Side-chain swaps in a nanobody against a Janibacter DUF2470 protein

The target was a DUF2470 domain-containing protein from Janibacter. Its site spanned several strands and neighbouring loops, mixing charged side chains with threonines and leucines.

Target sequence: MKDWAELARTVVAGASAIDIGILGRRAPVARHATDAAGAILFALEEVAPECAHLVRPGQRGPLVDAGASDVSSVPHRGRVRGRVELTGRAQVMTEPVCEELLEHLGLTEGQPVARLVPDTITLEWSVECRATRPALVDVAACDYVAAEVDPLAGWQDGWITHLDGSHREDLRRLVEREVQPVATVRPVLADADGLVLREYVGTCRRDIRVEWSRPVGCGCEAQAALRSLLSVTARG

Starting nanobody: QVQLVESGGGLVRTGGSLRLSCAASGSISRIVIAKWYRQAPGLQREWIATIYRNGLTDYASSVEGRFTGSRENEETVYLYLNNLEPEDTAVYYCEVLISGPWQYYWGQGTQVTVSS

The two are predicted to dock like this:
């Protein structure tokens, strides 16, 4: 069963850039972070430097919208696995910001860090969808705050790219009873619960989830879980 | 191919009301966020209202209490302009985020003129 809040957190945390919109301006922000509640931290000056004075500590800031896309490194015909659109108000952080965060955001001492706490979250998710249309889900803000990021996020794209380049026949064997003989099978996503493989037959596609025997918490466990699945398939 | 159709502008006397509409069309057109802006001659474009998919709305202080945004369905939003004053004279624009392409689209604008 899909945990939509976890997926939304994972899309935001893993995005290489987030599109930030404020007061009619919009820019991709490559340097961003999320805190434990999933709020987005960014440099307001990268998007709208003239608006820095409007986002003050303790004041209701302007409306900000943020868009994040989860784009597969495997060259599928449709590479976007999901998209999150968030909206809320930004506030300048009132507490001291550590040097590591400032460096990550490309800022120096004295430059403000904006914090966007989402009021609304919309997730579009295309992985494991049967219809020709992705799922479009409104995620409750309380569920978003409480959710965790998938432990394989950030690592899994390099792994599935390697699997796609070097291990396609092994992956096909995992789902051989479920796919058509002429189908092409490529990996699309790996997460704590399994590996999603995409079957292509002509212009048609569908996704098949292969579950690990138990949830994994890191890349090493995922690799071991895959080896275990492949050894069982070979014996069968 | 997303197309936006704005309507509802016109000439109205001080104290009058208008309803602006913004409708998205195309084979799949779902408005996730709709924003309303206005631009008076010689001035910069001013954000005035945002309408979210889940019904939440927000307003600029200049129009709060007089203007009301609402969503009719996934393809159409309204902006009700009440107690209009000559200072509200402007071209009103909608900007919408459409799911699927996940891009913002602008309407062509509709003129609102408030006479004394």
């Amino acid at each position: 069963m899909k945990d939509w809040a976890e997926l939304a957190r994972t899309v935001v945390a893993g995005a290489s850039a987030i599109d930030i919109g404020i007061l009619g301006r919009r820019a991709p922000v490559a340097r961003h972070a999320t805190d434990a509640a999933g709020a987005i931290l960014f440099a307001l000056e990268e998007v709208a430097p003239e608006c820095a004075h409007l986002v003050r500590p303790g004041q209701r800031g302007p409306l900000v919208d943020a868009g994040a896309s989860d784009v597969s490194s495997v060259p599928h015909r449709g590479r976007v696995r999901g998209r999150v659109e968030l909206t809320g108000r930004a506030q300048v952080m009132t507490e001291p910001v550590c040097e590591e965060l400032l460096e990550h955001l490309g800022l120096t001492e004295g430059q403000p860090v904006a914090r966007l706490v989402p009021d609304t979250i919309t997730l579009e998710w295309s992985v494991e969808c049967r219809a020709t249309r992705p799922a479009l889900v409104d995620v409750a803000a309380c569920d978003y705050v409480a959710a965790e990021v998938d432990p394989l996020a950030g690592w899994q794209d390099g792994w599935i790219t390697h699997l796609d380049g070097s291990h396609r026949e092994d992956l096909r064997r995992l789902v051989e009873r479920e796919v058509q003989p002429v189908a092409t099978v490529r990996p699309v996503l790996a997460d704590a619960d399994g590996l999603v493989l995409r079957e292509y037959v002509g212009t048609c596609r569908r996704d098949i989830r292969v579950e690990w025997s138990r949830p994994v918490g890191c890349g090493c466990e995922a690799q071991a879980a895959l080896r275990s699945l492949l050894s069982v398939t070979a014996r069968g | 191919q997303v197309q936006l159709v704005e309507s509802g502008g016109g000439l109205v006397r001080t104290g009058g009301s208008l309803r602006l509409s913004c409708a998205a069309s195309g084979s799949i057109s779902r408005i996730v966020i709709a924003k309303w802006y206005r631009q008076a001659p010689g001035l910069q474009r001013e954000w005035i209202a945002t309408i979210y998919r889940n019904g939440l709305t927000d307003y600029a202080s200049s129009v709060e209490g007089r203007f009301t945004g609402s969503r009719e369905n996934e393809e159409t939003v309204y902006l009700y302009l009440n107690n209009l004053e000559p200072e509200d004279t402007a071209v009103y624009y909608c900007e919408v985020l459409i799911s699927g392409p996940w891009q913002y689209y602008w309407g062509q604008g509709t003129q609102v003129t408030v006479s004394s």

All structures were computed, and every outcome reflected a model's rating of the interface rather than a measurement. Numbering is sequential along each chain, not by an antibody scheme, and residues belong to the binder unless marked as the target's. Each mutant was built on and compared with the running best, initially the starting nanobody.

1. Tyr104Gln in CDR3 was predicted to be highly damaging. The tyrosine had rested against target Arg26 and hydrogen-bonded to target Asp65, whereas the mutant could not be placed reliably. Glutamine may have been a poor substitute for the ring and its hydroxyl in this background.

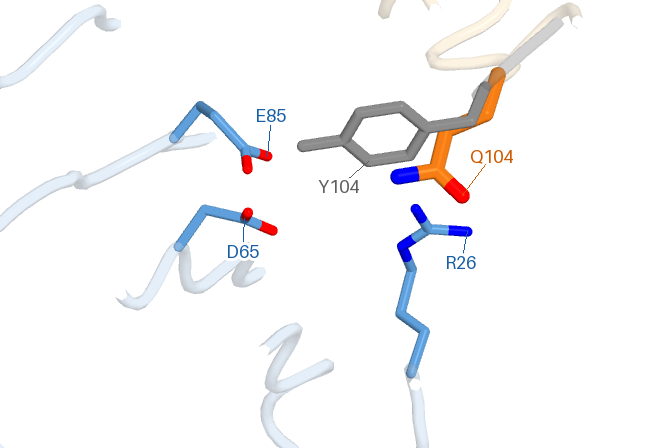
Tyr104Gln overlaid on the earlier pose, with the old side chain gray, the new one orange and target Arg26, Asp65 and Glu85 blue. Each close-up shows one of several predicted models, with close polar atoms joined by dashes; the text follows the consensus of the predictions, so the two can differ.

2. With Ile33Val in CDR1 and Tyr104Phe, the modelled interface deteriorated sharply, leaving no dependable pose. Valine shortened a side chain that had touched target Asp65 and Glu85, while phenylalanine kept the ring at 104 but lacked its hydrogen-bonding hydroxyl. Either loss could have been responsible.

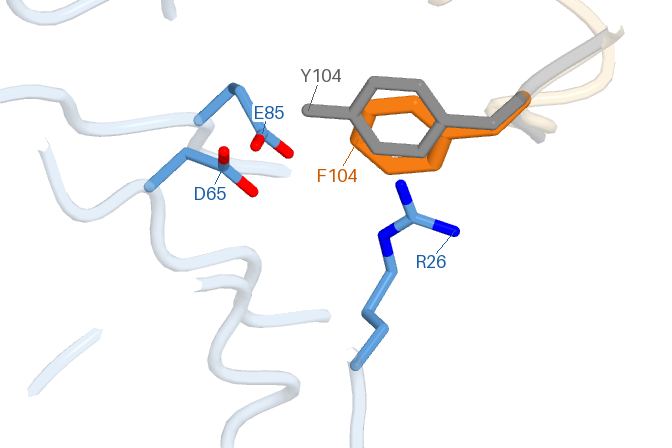
Tyr104Phe superimposed on the earlier pose, near target Arg26, Asp65 and Glu85.

3. Asn54Gln in CDR2 improved the modelled interface and was carried forward. Asparagine had only grazed target Thr120; glutamine lay against both target Thr120 and Asp138, suggesting that its extra methylene supplied useful reach. Elsewhere, Arg30 gained a salt bridge to target Glu124, and Lys35 lost one to target Asp65.

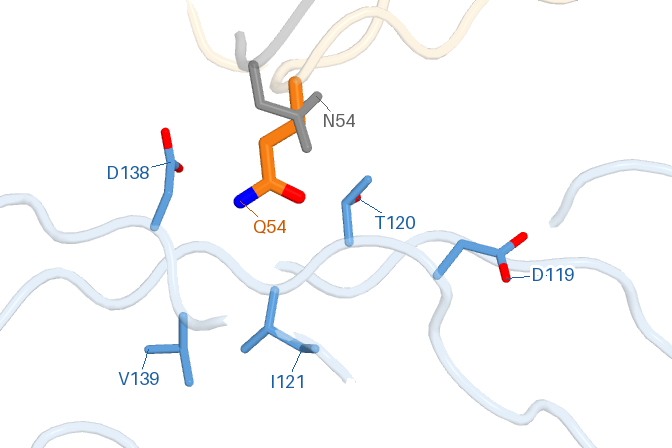
Asn54Gln beside target Thr120, Ile121 and Asp138.

4. Asp58Gly in CDR2, together with Tyr104Gly, was expected to hurt and was not kept. Contact between position 58 and target Leu63 dwindled, and position 104 lost its packing and hydrogen bond with target Arg26. Removing either side chain, or loosening the backbone with glycine, could have accounted for the decline.

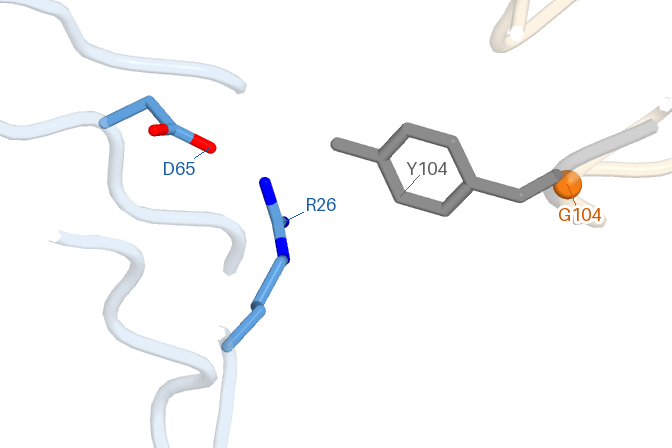
Tyr104Gly with target Arg26 and Asp65.

5. Asp58Asn alone was predicted to be severely damaging. In the running best, the aspartate leaned on target Leu63; its neutral counterpart gave no trustworthy placement. The contacts did not explain why so conservative a swap fared this poorly.

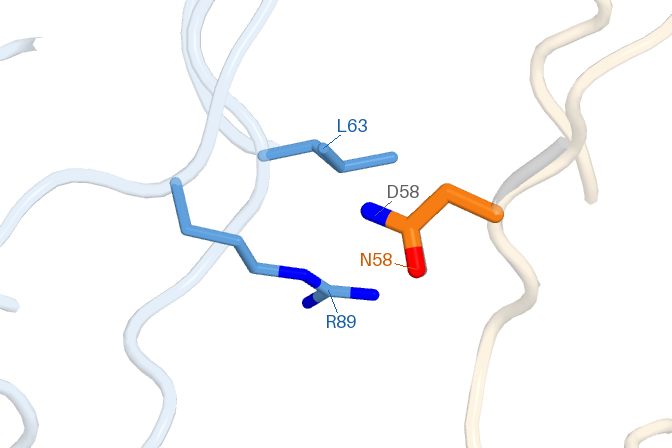
Asp58Asn mapped onto the earlier pose, beside target Leu63 and Arg89.

6. The CDR1 pair Ile33Lys and Lys35Gly was predicted to be advantageous, and the mutant became the running best. Where isoleucine had merely touched target Asp65 and Glu85, lysine formed salt bridges with both, despite the nearby positive charge of target Arg26. Lys35 had scarcely reached target Asp65, so glycine sacrificed little contact, and Glu95 gained a salt bridge to target Arg26. The pair probably put a positive charge where the acidic patch could better use it, although neither swap was tested alone.

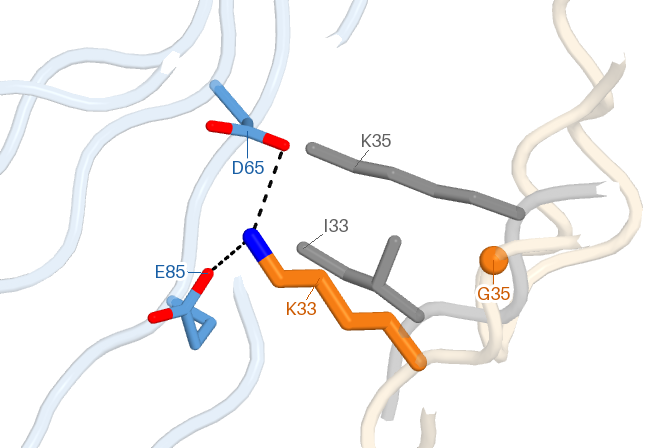
Ile33Lys and Lys35Gly with target Asp65 and Glu85.

7. After Arg53Met in CDR2 and Leu97Arg in CDR3, the modelled interface deteriorated greatly. Methionine gave up the salt bridge to target Asp138 and most of the packing against target Thr122 and Leu136. Arg97 paired with target Glu85, which leucine had simply touched, but Lys33 lost its own bridge to that residue. The two cations may have competed for one carboxylate.

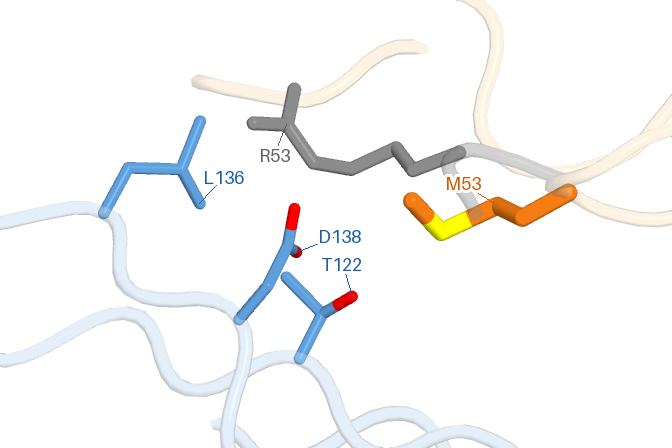
Arg53Met among target Thr122, Leu136 and Asp138.

8. Tyr104His was predicted to be tolerated, with no clear gain, so tyrosine stayed. Histidine made no lasting contact, and target Arg26 lost both the tyrosine ring and its bridge to Glu95. These contacts therefore appeared dispensable in this running best.

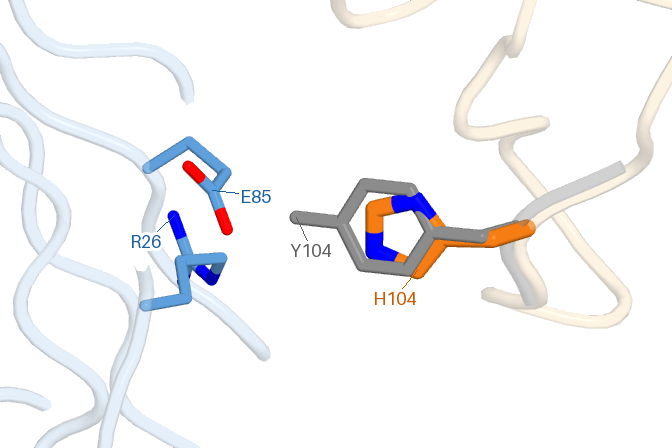
Tyr104His near target Arg26 and Glu85.

9. Combining Lys33Asp with Trp102Asp in CDR3 was expected to hurt badly, and no reliable complex emerged. Lys33 had bridged target Asp65 and Glu85, and the tryptophan had covered target Arg83, Glu85 and Glu124. Besides removing those contacts, the swaps presumably set negative charges against an already acidic surface.

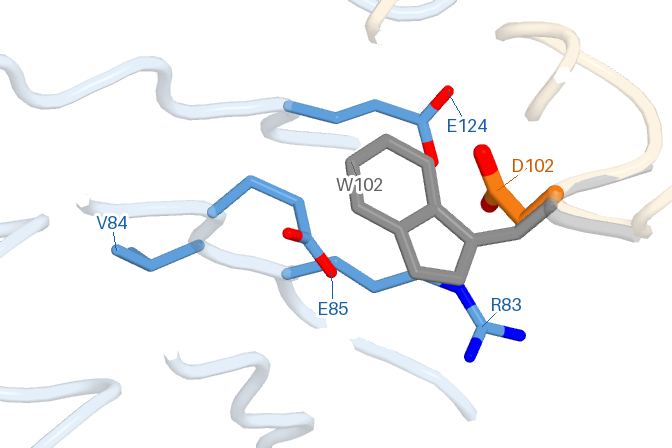
Trp102Asp overlaid on the earlier pose, with target Arg83, Glu85 and Glu124.

10. The modelled interface deteriorated steeply with the CDR3 swaps Ser99Arg and Tyr104Glu. Serine had hydrogen-bonded to target Glu124 and touched target Leu136, while tyrosine lay against target Arg26. Each new charge looked complementary to its neighbour, yet the pose became uncertain. Arginine may have been too bulky at 99, but its effect was not isolated.

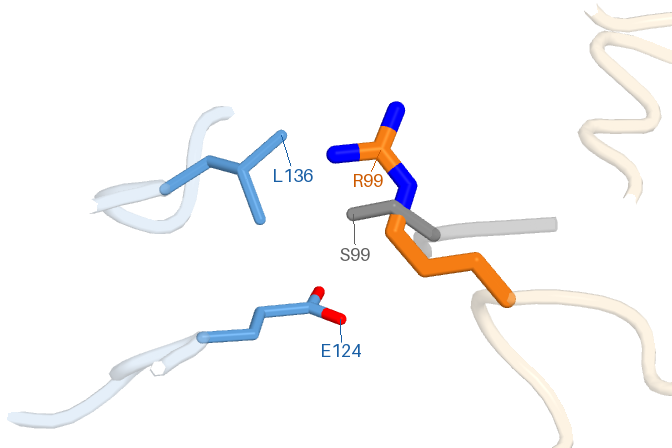
Ser99Arg beside target Glu124 and Leu136.

11. Lys33Ile with Gln54Glu was predicted to be strongly damaging and yielded no convincing pose. Isoleucine could not keep the lysine's salt bridges. Gln54 had hydrogen-bonded to target Asp138 and the backbone of target Ile121; glutamate lacks the amide donor and would plausibly be repelled by that aspartate.

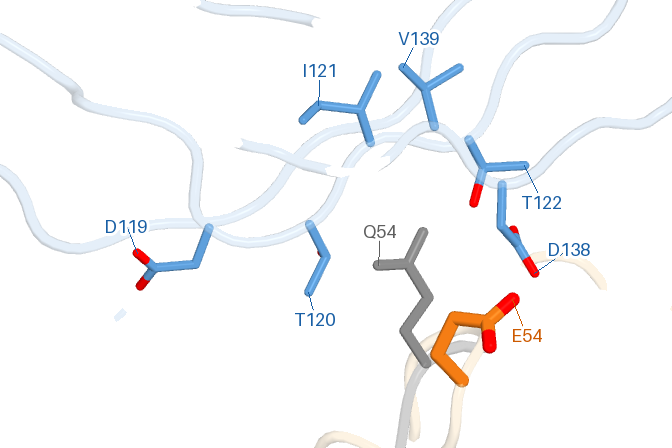
Gln54Glu superimposed on the earlier pose, near target Thr120, Ile121 and Asp138.

12. Asp58Arg left the modelled interface about as good as before and was not adopted. Arginine kept the contact with target Leu63 and bridged to target Asp119, but approached the like-charged target Arg89, perhaps cancelling the gain. Tolerance of this reversal argued that position 58 did not require a negative charge.

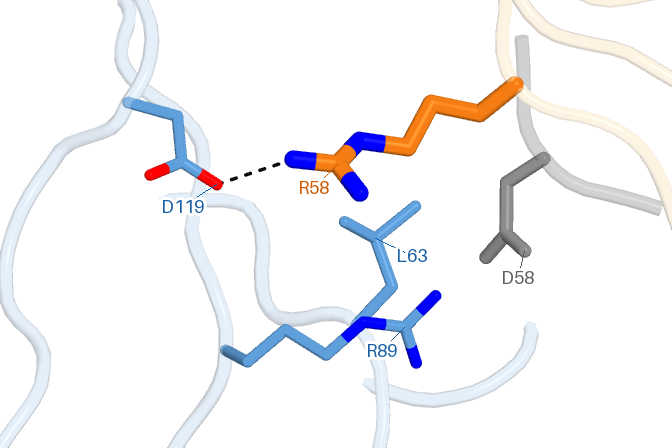
Asp58Arg with target Leu63, Arg89 and Asp119.

13. Two CDR2 swaps, Gln54Ser and Leu56Lys, were expected to hurt greatly, and the binder's position was left unresolved. Serine was probably too short to reproduce the glutamine's hydrogen bonds. Lysine introduced a charge where leucine had nestled against target Leu63 and Thr87, which may also have contributed.

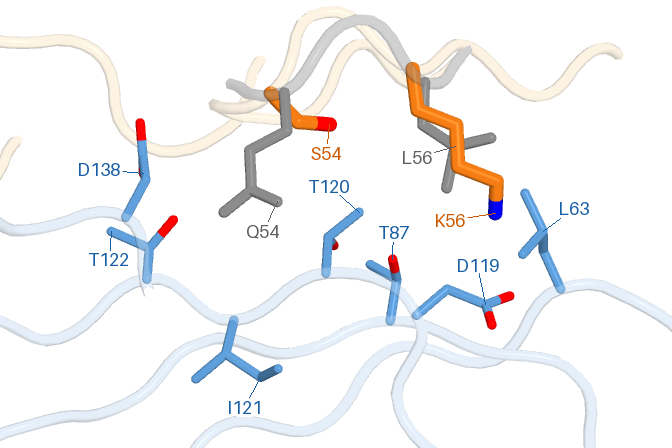
Gln54Ser and Leu56Lys mapped onto the earlier pose, with target Leu63, Thr87, Thr120 and Asp138.

14. With Arg53His and Asp58Tyr, the modelled interface improved, and both swaps were kept. Histidine retained the packing against target Thr122 and Leu136 but not the salt bridge to target Asp138. Tyrosine extended the contact at 58 from target Leu63 to target Pro62 and hydrogen-bonded to the leucine's backbone. Arg30 also regained its bridge to target Glu124. An aromatic ring plausibly suited this nonpolar loop, though the credit belonged to the pair.

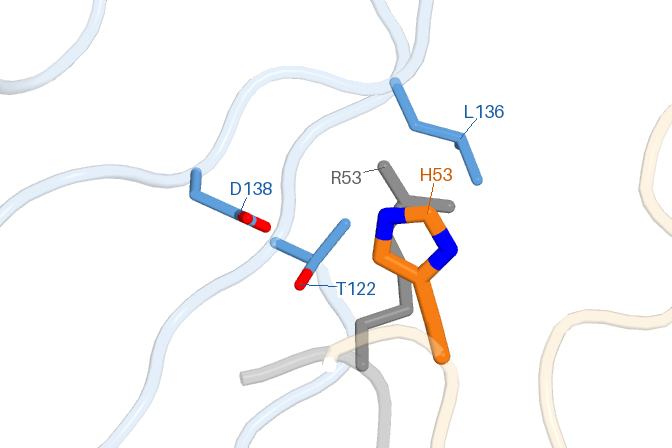
Arg53His beside target Thr122, Leu136 and Asp138.

The best design overall was mutant 14, carrying Ile33Lys, Lys35Gly, Arg53His, Asn54Gln and Asp58Tyr. Its interface was predicted with confidence and was greatly improved over the start.

Final sequence: QVQLVESGGGLVRTGGSLRLSCAASGSISRIVKAGWYRQAPGLQREWIATIYHQGLTYYASSVEGRFTGSRENEETVYLYLNNLEPEDTAVYYCEVLISGPWQYYWGQGTQVTVSS

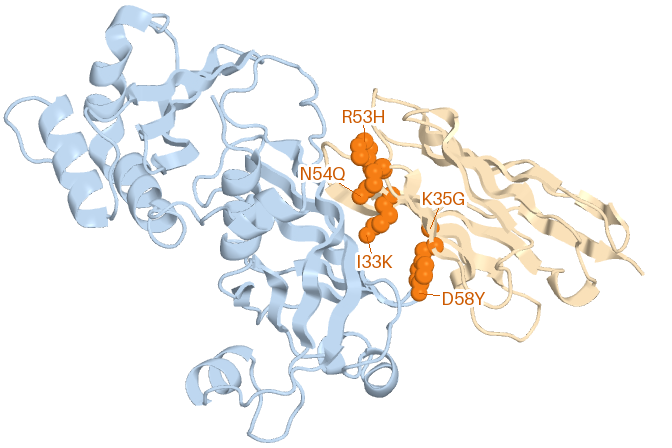
The final complex, with the target pale blue, the binder pale orange and side chains that differ from the start as orange spheres.

Against this target, the predictions favored a positive side chain at binder position 33, facing target Asp65 and Glu85, accompanied by glycine at 35. In CDR2 they favored a long neutral amide at 54 near target Thr120, and a residue at 53 able to cover target Thr122 and Leu136, paired with tyrosine at 58 against target Pro62 and Leu63. The preferred model also retained aromatic or hydrophobic packing from Tyr52, Leu56, Leu97 and Trp102, with salt bridges from Arg30, Glu74 and Glu95 to target Glu124, Arg133 and Arg26, respectively. Nothing tried at 104 surpassed tyrosine, although histidine was tolerated.

The predictions disfavored glutamine at 104 and asparagine at 58 as single swaps. Less certainly, because the evidence came from paired swaps, they argued against acids at 33, 54, 102 or 104 and added positive charges at 56, 97 or 99. An opposite charge nearby on the target was not enough to make a swap favorable.